# Fitting a small binder to the surface of DinB

A protein surface that mixes oily and polar groups poses two problems at once. A binder has to cover the oily parts snugly, while offering new partners to any polar groups it takes out of water. That is the challenge on the damage-inducible protein DinB from Sphingobacteriaceae, tackled here with a 66-residue minibinder.

Target sequence: MSNPIEHLWLYNDWANKSVISTIKSQGSIIPPSCLRLMSHIVNAQIIWLSRLNGEKPYLGVWDEHSIMECEQYHNLASAGLGEKIKKHNDYDKYSIQYKNTKNDKFVNSIEEILLHTFNHGTYHRAQIATEMRKNGLEPVSTDYIVFVRKQH

Starting binder: RKIIVDFKDPSGDVFFRIPGESEADIPSLVRILRTLLAVSPRARRLFEAQGYDPGSEADREALLRR

Modelled complex:
Amino acid sequence: MSNPIEHLWLYNDWANKSVISTIKSQGSIIPPSCLRLMSHIVNAQIIWLSRLNGEKPYLGVWDEHSIMECEQYHNLASAGLGEKIKKHNDYDKYSIQYKNTKNDKFVNSIEEILLHTFNHGTYHRAQIATEMRKNGLEPVSTDYIVFVRKQH
Amino acid sequence: RKIIVDFKDPSGDVFFRIPGESEADIPSLVRILRTLLAVSPRARRLFEAQGYDPGSEADREALLRR
């Protein structure tokens, strides 16, 4: 029986891949804001993974990527987050110290960081869907229930 | 020519692949490889086992051009 965090990781992997595939299929007609938002999603996921590993991130939150780079950074983040999830079964007992870009210090549990990372992805994927609709494009559905139905 | 670098576990299973369409992708792939080596101890060990320095851009590029 997998835990809810592992379910969210699997969902995030599927949802990001679905959006990236949709962006690829649109080619040059994709609004630049969609690529900027997809870049932000993968930047944040890499940054949080780096913090979980005690490493300084090599990406800024607003670095812009090609869709190929977004795909690669997603694959990196998903693989690394998956390894962290499989190594820990008591996420609420371990905490990570880190600093933001203003050098403010924070302490959060691994569980808080993982939940934030996956919620952040969901938030910005909704923005991508809105941007696509505003530009006459049909976004792919990344509703969590759609993912759950594919598990059955 | 296409750029393909596979990182394999001891069983021979690929746990990460860096695909590129051409040498024009190498600058992006060098940056991506830097991030991989920072966040994956397995990938870093394999890179180092080949005699490369993870902090060296030239070594990262050399792997990609191989």
């Amino acid at each position: 029986m997998s835990n809810p965090i592992e379910h969210l990781w699997l969902y995030n992997d599927w949802a990001n891949k679905s959006v990236i595939s949709t962006i690829k299929s649109q080619g040059s007609i994709i609004p630049p804001s969609c690529l900027r938002l997809m870049s932000h999603i993968v930047n944040a996921q890499i940054i949080w993974l780096s913090r979980l590993n005690g490493e300084k991130p090599y990406l800024g939150v607003w670095d812009e990527h090609s869709i190929m780079e977004c795909e690669q950074y997603h694959n990196l983040a998903s693989a690394g987050l998956g390894e962290k999830i499989k190594k820990h079964n008591d996420y609420d007992k371990y905490s990570i110290q880190y600093k933001n870009t203003k050098n403010d210090k924070f302490v959060n549990s691994i569980e808080e960081i993982l939940l934030h990372t996956f919620n952040h992805g969901t938030y910005h994927r909704a923005q991508i869907a809105t941007e696509m609709r505003k530009n006459g494009l049909e976004p792919v559905s990344t509703d969590y229930i759609v993912f759950v139905r594919k598990q059955h | 020519r296409k750029i393909i670098v596979d990182f394999k576990d001891p069983s021979g299973d690929v746990f990460f692949r860096i695909p590129g369409e051409s040498e024009a992708d190498i600058p992006s792939l060098v940056r991506i490889l830097r991030t991989l080596l920072a966040v994956s101890p397995r990938a870093r060990r394999l890179f180092e086992a080949q005699g490369y320095d993870p902090g060296s851009e030239a070594d990262r590029e050399a792997l990609l051009r191989r």

Nothing here is measured in a lab: structures and outcomes alike are computed predictions. Each candidate adds mutations, always on the binder, to the best design so far. At first that is the starting design, which has no reliably predicted position on DinB.

## The first helix and its neighbors

How does V39N affect the starting binder? It probably weakens binding. An oily valine in the first helix becomes a polar amide, but neither version docks convincingly, so contacts cannot explain the decline.

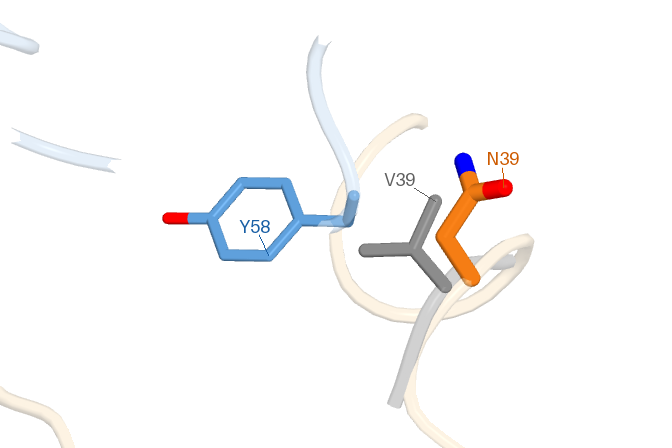
V39N near target Y58, with the designs overlaid; in close-ups the old side chain is gray, the new one orange and target residues blue. The close-ups each come from a single predicted structure, whose polar contacts are dashed; a bond that most other predictions lack is treated as absent in the text.

Does pairing I32S with V39N compromise binding? Yes, the prediction is worse. Two hydrophobic helix residues turn polar, possibly leaving less oily surface to bury, though there is no dependable complex to check.

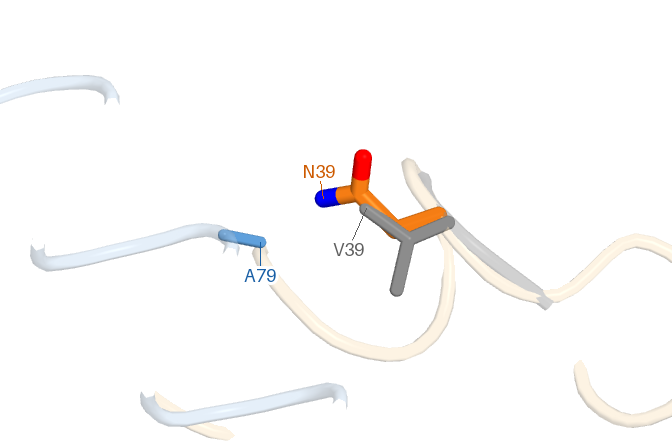
V39N from the I32S/V39N candidate, overlaid with the old binder near target A79.

How does binding shift, if at all, with D25A, S28H, L29D and R31Q? The predicted shift is downward. These mutations rearrange charge along the first helix and replace a leucine with an acid. Placement stays uncertain, and no single change can be blamed.

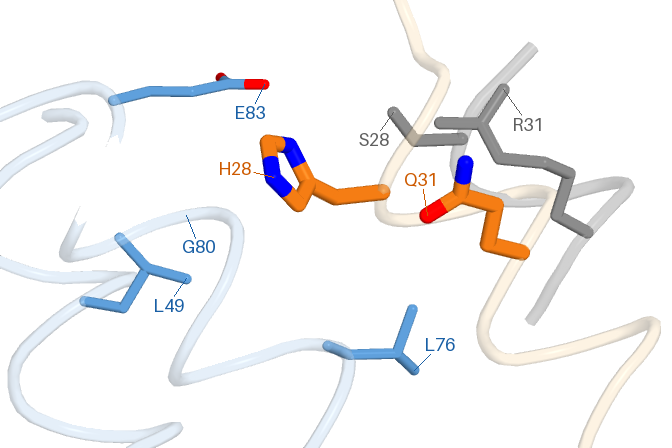
S28H and R31Q in overlay, with target L49, L76, G80 and E83.

Would F16I with R42H make binding worse or better? Worse, by prediction. The second strand loses an aromatic ring and the second helix loses a dependable positive charge, with no trustworthy contacts to show which matters.

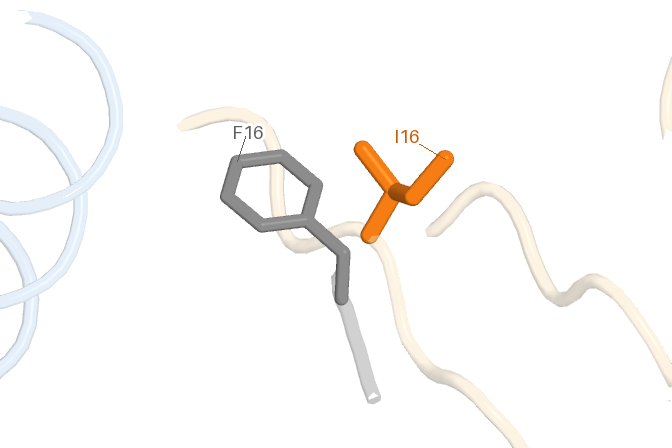
F16I in overlay, with no target residue close enough to draw.

If we introduce T35M and V39Q, should we expect improvement? No, expect a decline. Both helix side chains become longer and more flexible, and the binder still finds no clear place on the target.

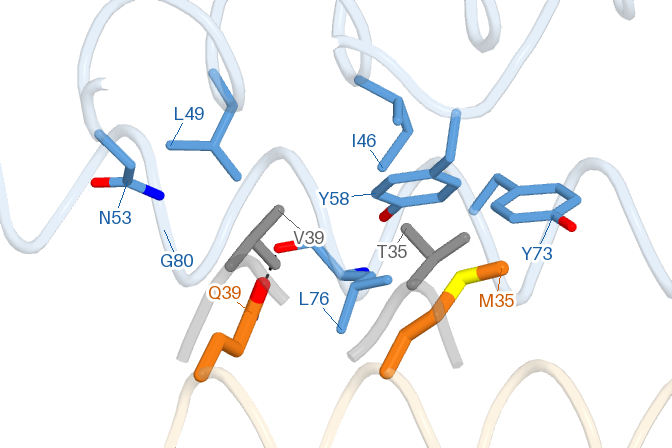
T35M and V39Q among target I46, L49, N53, Y58, Y73 and L76.

How does a candidate with F16Q, R34V, T35E and A38D compare? It probably underperforms the starting design. The first helix loses a positive charge and gains two acids, while the strand loses a ring. Without a credible docking, the cause stays open.

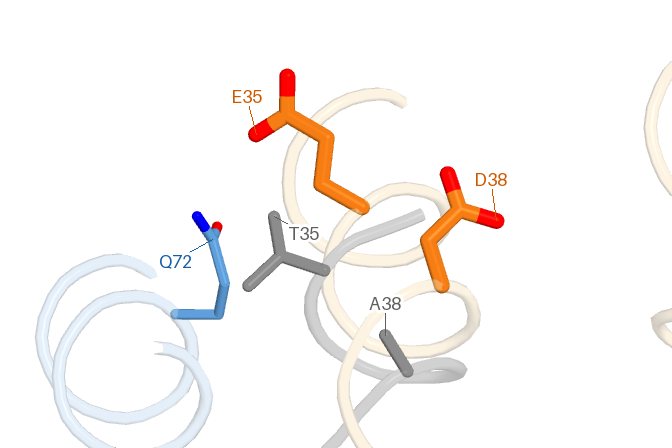
T35E and A38D in overlay, with target Q72.

Do L29I, R34Y, T35F and A38K compromise binding? Yes, according to the prediction. Aromatic rings offer broad surfaces for packing, but adding two in this combination leaves the binder's position unresolved.

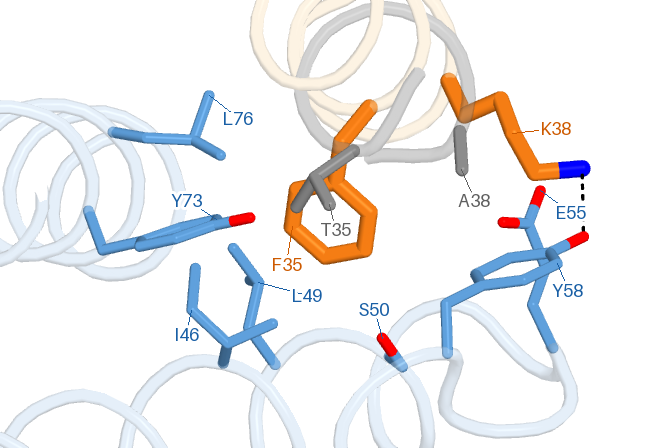
T35F and A38K with target I46, L49, E55, Y58, Y73 and L76.

## Where strand and helix face the target

Which way does binding move with F16Y and R31K? It is predicted to move upward, and a well-defined complex appears. On the binder's second strand, Y16 lies against target L76 and hydrogen-bonds to that residue's backbone. Tyrosine keeps phenylalanine's ring and adds a hydroxyl, which suits an oily spot with a polar backbone group alongside. On the helix, binder K31 forms a salt bridge with target E69. Either mutation could drive the gain, and both are carried forward.

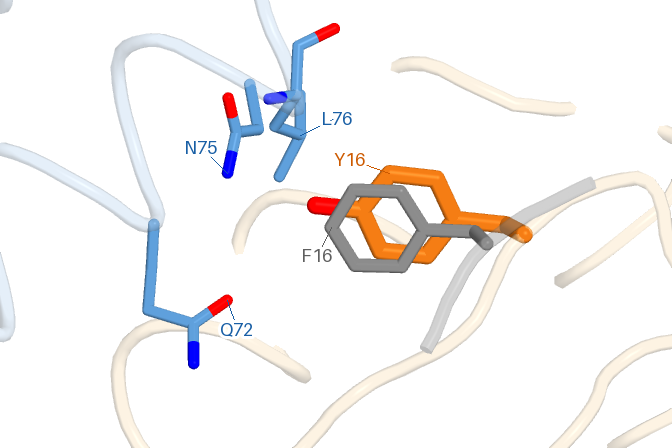
F16Y beside target Q72, N75 and L76.

Would Y16W, P19L, I32L and R34W help or hurt? They are predicted to hurt. Binder W16 touches target N75 and L76 but lacks the tyrosine's hydrogen bond. Binder L19 keeps a backbone bond to target Q72 while losing the packing there, binder L32 loses touch with target E69, and binder W34 meets target Y58 as the arginine does.

Elsewhere, the binder's S28, L29 and V39 lose contacts with target E69, M68 and N53, respectively. Binder E21 now reaches target M68 and binder K31 pairs with target D63, apparently without making up the difference.

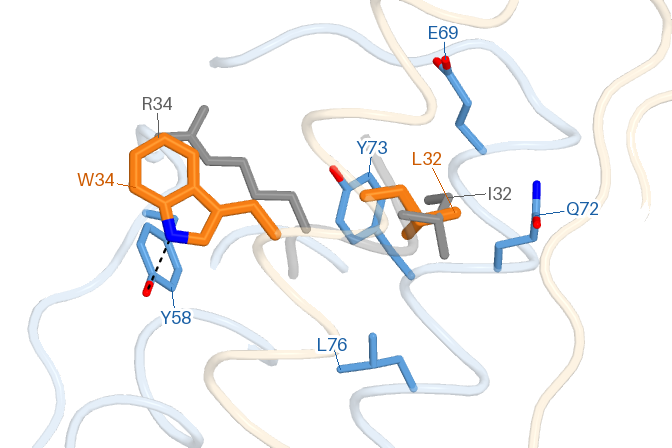
I32L and R34W with target Y58, E69, Q72, Y73 and L76.

## The helix face and an outlying loop

Should we expect a gain from I32W and L36R? No, expect a steep decline. In the best design so far, I32 nestles against target E69, Q72 and Y73, and binder L36 rests on target L76. The candidate has no reliable placement, plausibly because tryptophan crowds one spot and arginine brings charge against a leucine at the other.

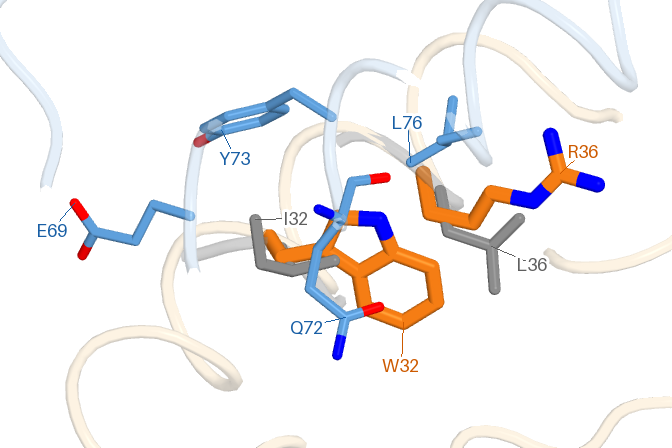
I32W and L36R laid onto the earlier complex, with target E69, Q72, Y73 and L76.

How does V39N alone fare in this background? It probably underperforms the best design so far. Binder V39 touches target L49 and L76, and its backbone bonds to target N53. With asparagine the docking becomes uncertain, suggesting that this version of the binder relies on the oily contact.

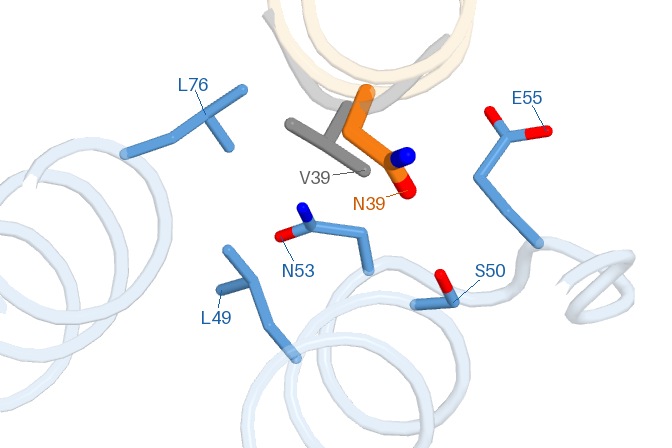
V39N laid onto the earlier complex, with target L49, S50, N53, E55 and L76.

Does Y52F compromise binding? Yes, predicted binding falls. Binder Y52 sits in a loop with no consistent target contact, yet removing its hydroxyl leaves the complex ill-defined. The interface contacts do not explain this.

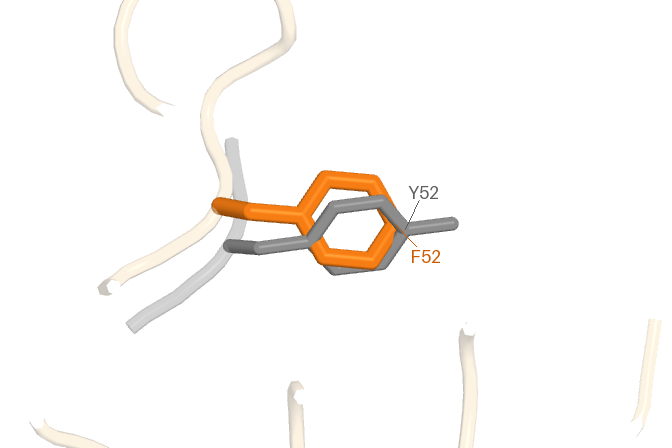
Y52F, with no target residue near enough to show.

How does binding shift with T35W and L36F? Sharply downward, in the prediction. Binder T35 fits among target I46, Y58, Y73 and L76 and hydrogen-bonds to that Y58, while binder L36 also leans on target L76. Two large rings may not fit there, which would account for the loss of a clear binding position.

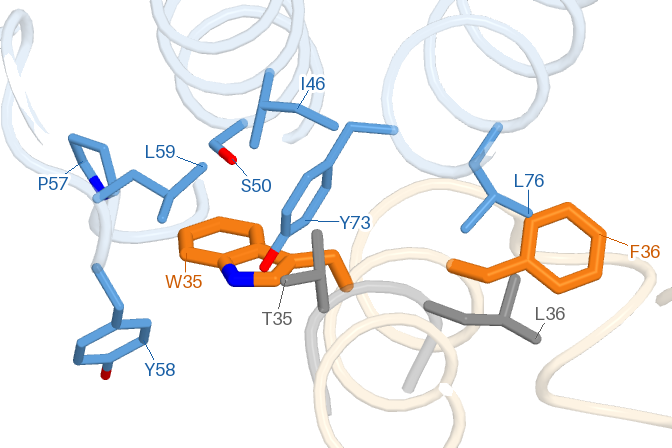
T35W and L36F with target I46, Y58, L59, Y73 and L76.

Would S28R make binding worse or better? Worse is the prediction. The binder's small serine touches target E69 and hydrogen-bonds to it. Arginine might seem a natural partner for that acid, but the candidate no longer docks convincingly. Perhaps its long side chain overshoots a partner that serine reaches easily.

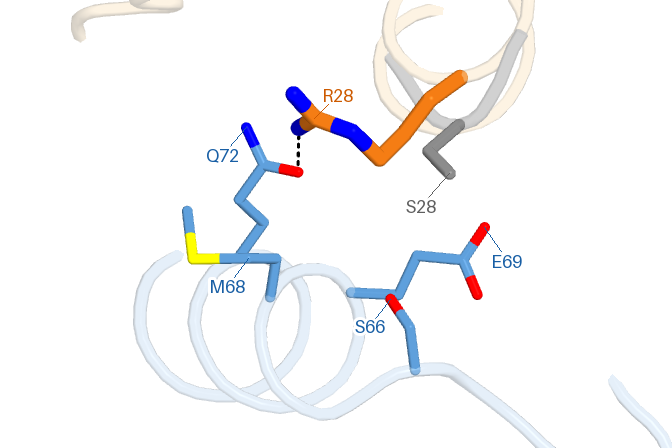
S28R near target S66, M68, E69 and Q72.

If we introduce S28T, K31V, I32H and R42Y, should the binder improve? No, expect a large decline. The binder's S28, K31 and I32 all engage target E69, and its R42 forms a salt bridge with target E83. Valine and tyrosine cannot replace the two salt bridges, and histidine makes a packing position more polar. No dependable complex remains, though the individual effects cannot be separated.

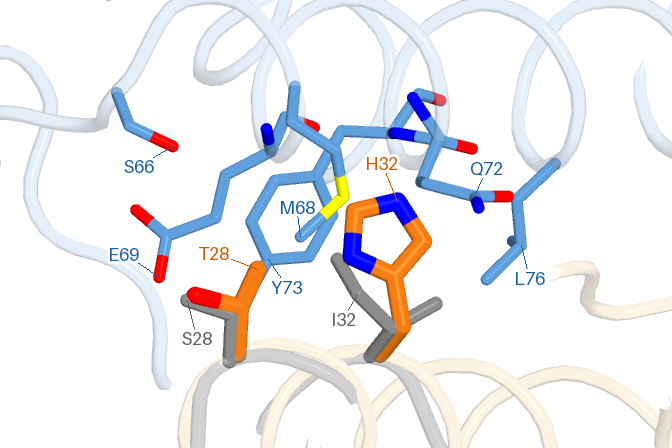
I32H and S28T laid onto the earlier complex, with target M68, E69, Q72 and Y73.

## The strands and the far end of the first helix

How does P19F affect the binder? It probably outperforms the best design so far. Binder P19, in the second strand, touches target Q72 and hydrogen-bonds to it through the backbone. Phenylalanine keeps only the bond, so the contacts do not explain the gain. One possibility is that the strand benefits from losing proline's constrained backbone. P19F is carried forward with F16Y and R31K.

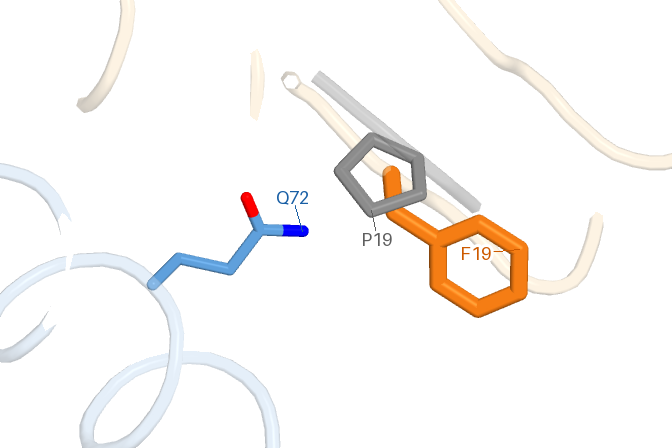
P19F beside target Q72.

Does combining I4E with V39N compromise binding? Yes, severely, by prediction. Binder V39 now rests against target L49 and S50 and keeps its backbone bond to target N53, whereas the candidate cannot be placed reliably. Binder I4, in the first strand, has no lasting target contact, so an acid there might instead disturb the binder's own fold.

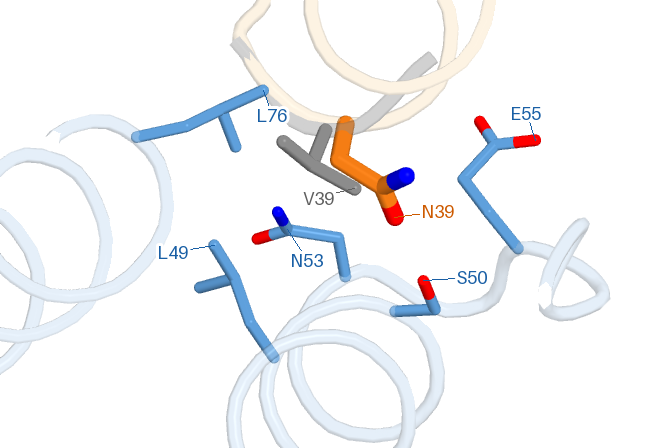
V39N from the I4E/V39N candidate laid onto the earlier complex, with target L49, S50 and N53.

How does binding shift with G20A, T35V, V39N and R42K? It is predicted to shift strongly upward, and all four mutations are carried forward. Binder V35 touches the same target residues as the threonine, I46, Y73 and L76, but offers a methyl in place of a hydroxyl, plausibly a better match for that oily cluster. Binder N39 stays against target L49 and hydrogen-bonds to target S50 and N53.

Binder R34 also gains a hydrogen bond to target Y58. Meanwhile, the binder's A20 and K42 make no persistent contact, giving up a glancing touch on target Q72 and the salt bridge with target E83. Since every earlier candidate with V39N fares worse, its value seems to depend on the accompanying changes.

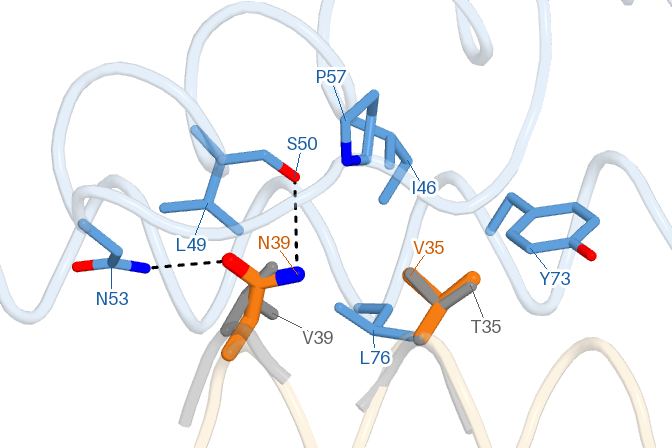
T35V and V39N among target I46, L49, S50, N53, Y73 and L76.

Would reversing two of those changes, with V35T and K42R, make binding worse or better? Much worse, the prediction says, and the binder loses its defined position. G20A and V39N are therefore not enough without this pair. Because binder V35 sits against target I46, Y73 and L76 while binder K42 has no steady partner, valine is the likelier contributor, although neither is tested alone.

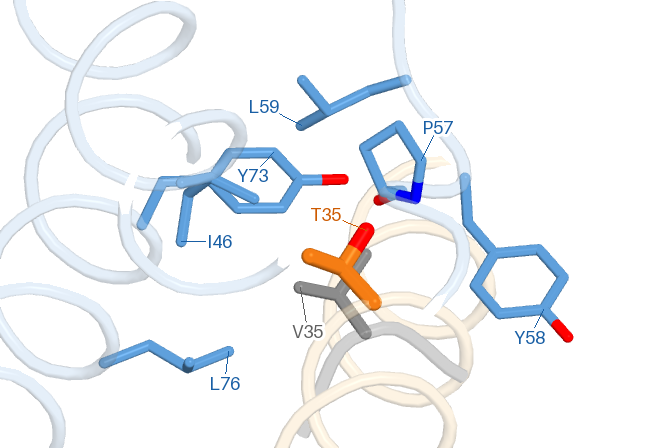
V35T laid onto the earlier complex, with target I46, Y58, Y73 and L76.

## The whole interface

The best design overall carries F16Y, P19F, G20A, R31K, T35V, V39N and R42K. It is predicted to bind far better than the start, with a confidently modelled interface.

Final binder: RKIIVDFKDPSGDVFYRIFAESEADIPSLVKILRVLLANSPKARRLFEAQGYDPGSEADREALLRR

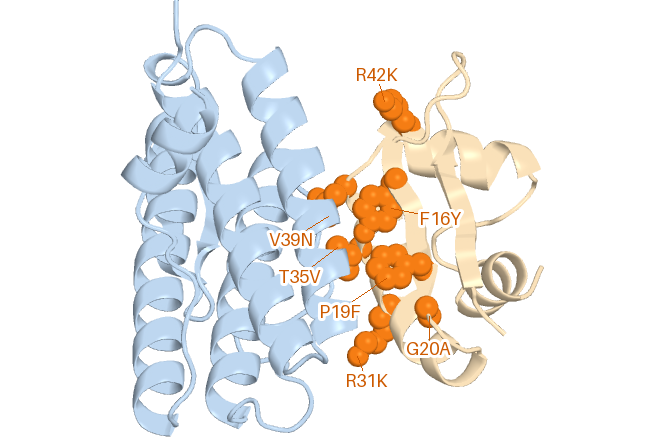
The final complex, with the target pale blue, the binder pale orange and side chains that differ from the start as orange spheres.

The predictions favor modestly sized hydrophobic side chains at the center of the binder's first helix. Its I32, V35 and L36 together cover target I46, Y73 and L76. Polar partners flank this center: a small hydroxyl at binder S28 for target E69, binder R34 for target Y58, and an amide at binder N39 for target S50 and N53. That asparagine is favored only in the company of A20, V35 and K42. The binder's D25 and A38 add packing at either end.

On the second strand, the predictions favor aromatic rings. In the final complex, binder Y16 lies against target N75 and L76, with its hydrogen bond now going to the backbone of target Q72. Binder F19 covers target M68, E71 and Q72. The earlier salt bridges are not among the final contacts, so packing and hydrogen bonds appear to carry this interface.

The changes to avoid, judging mostly from combined mutations, are bulky rings or charges at binder positions 32, 35 and 36, arginine at 28, and asparagine at 39 on its own. Away from the interface, the predictions also favor keeping the binder's Y52 and, less certainly, its I4.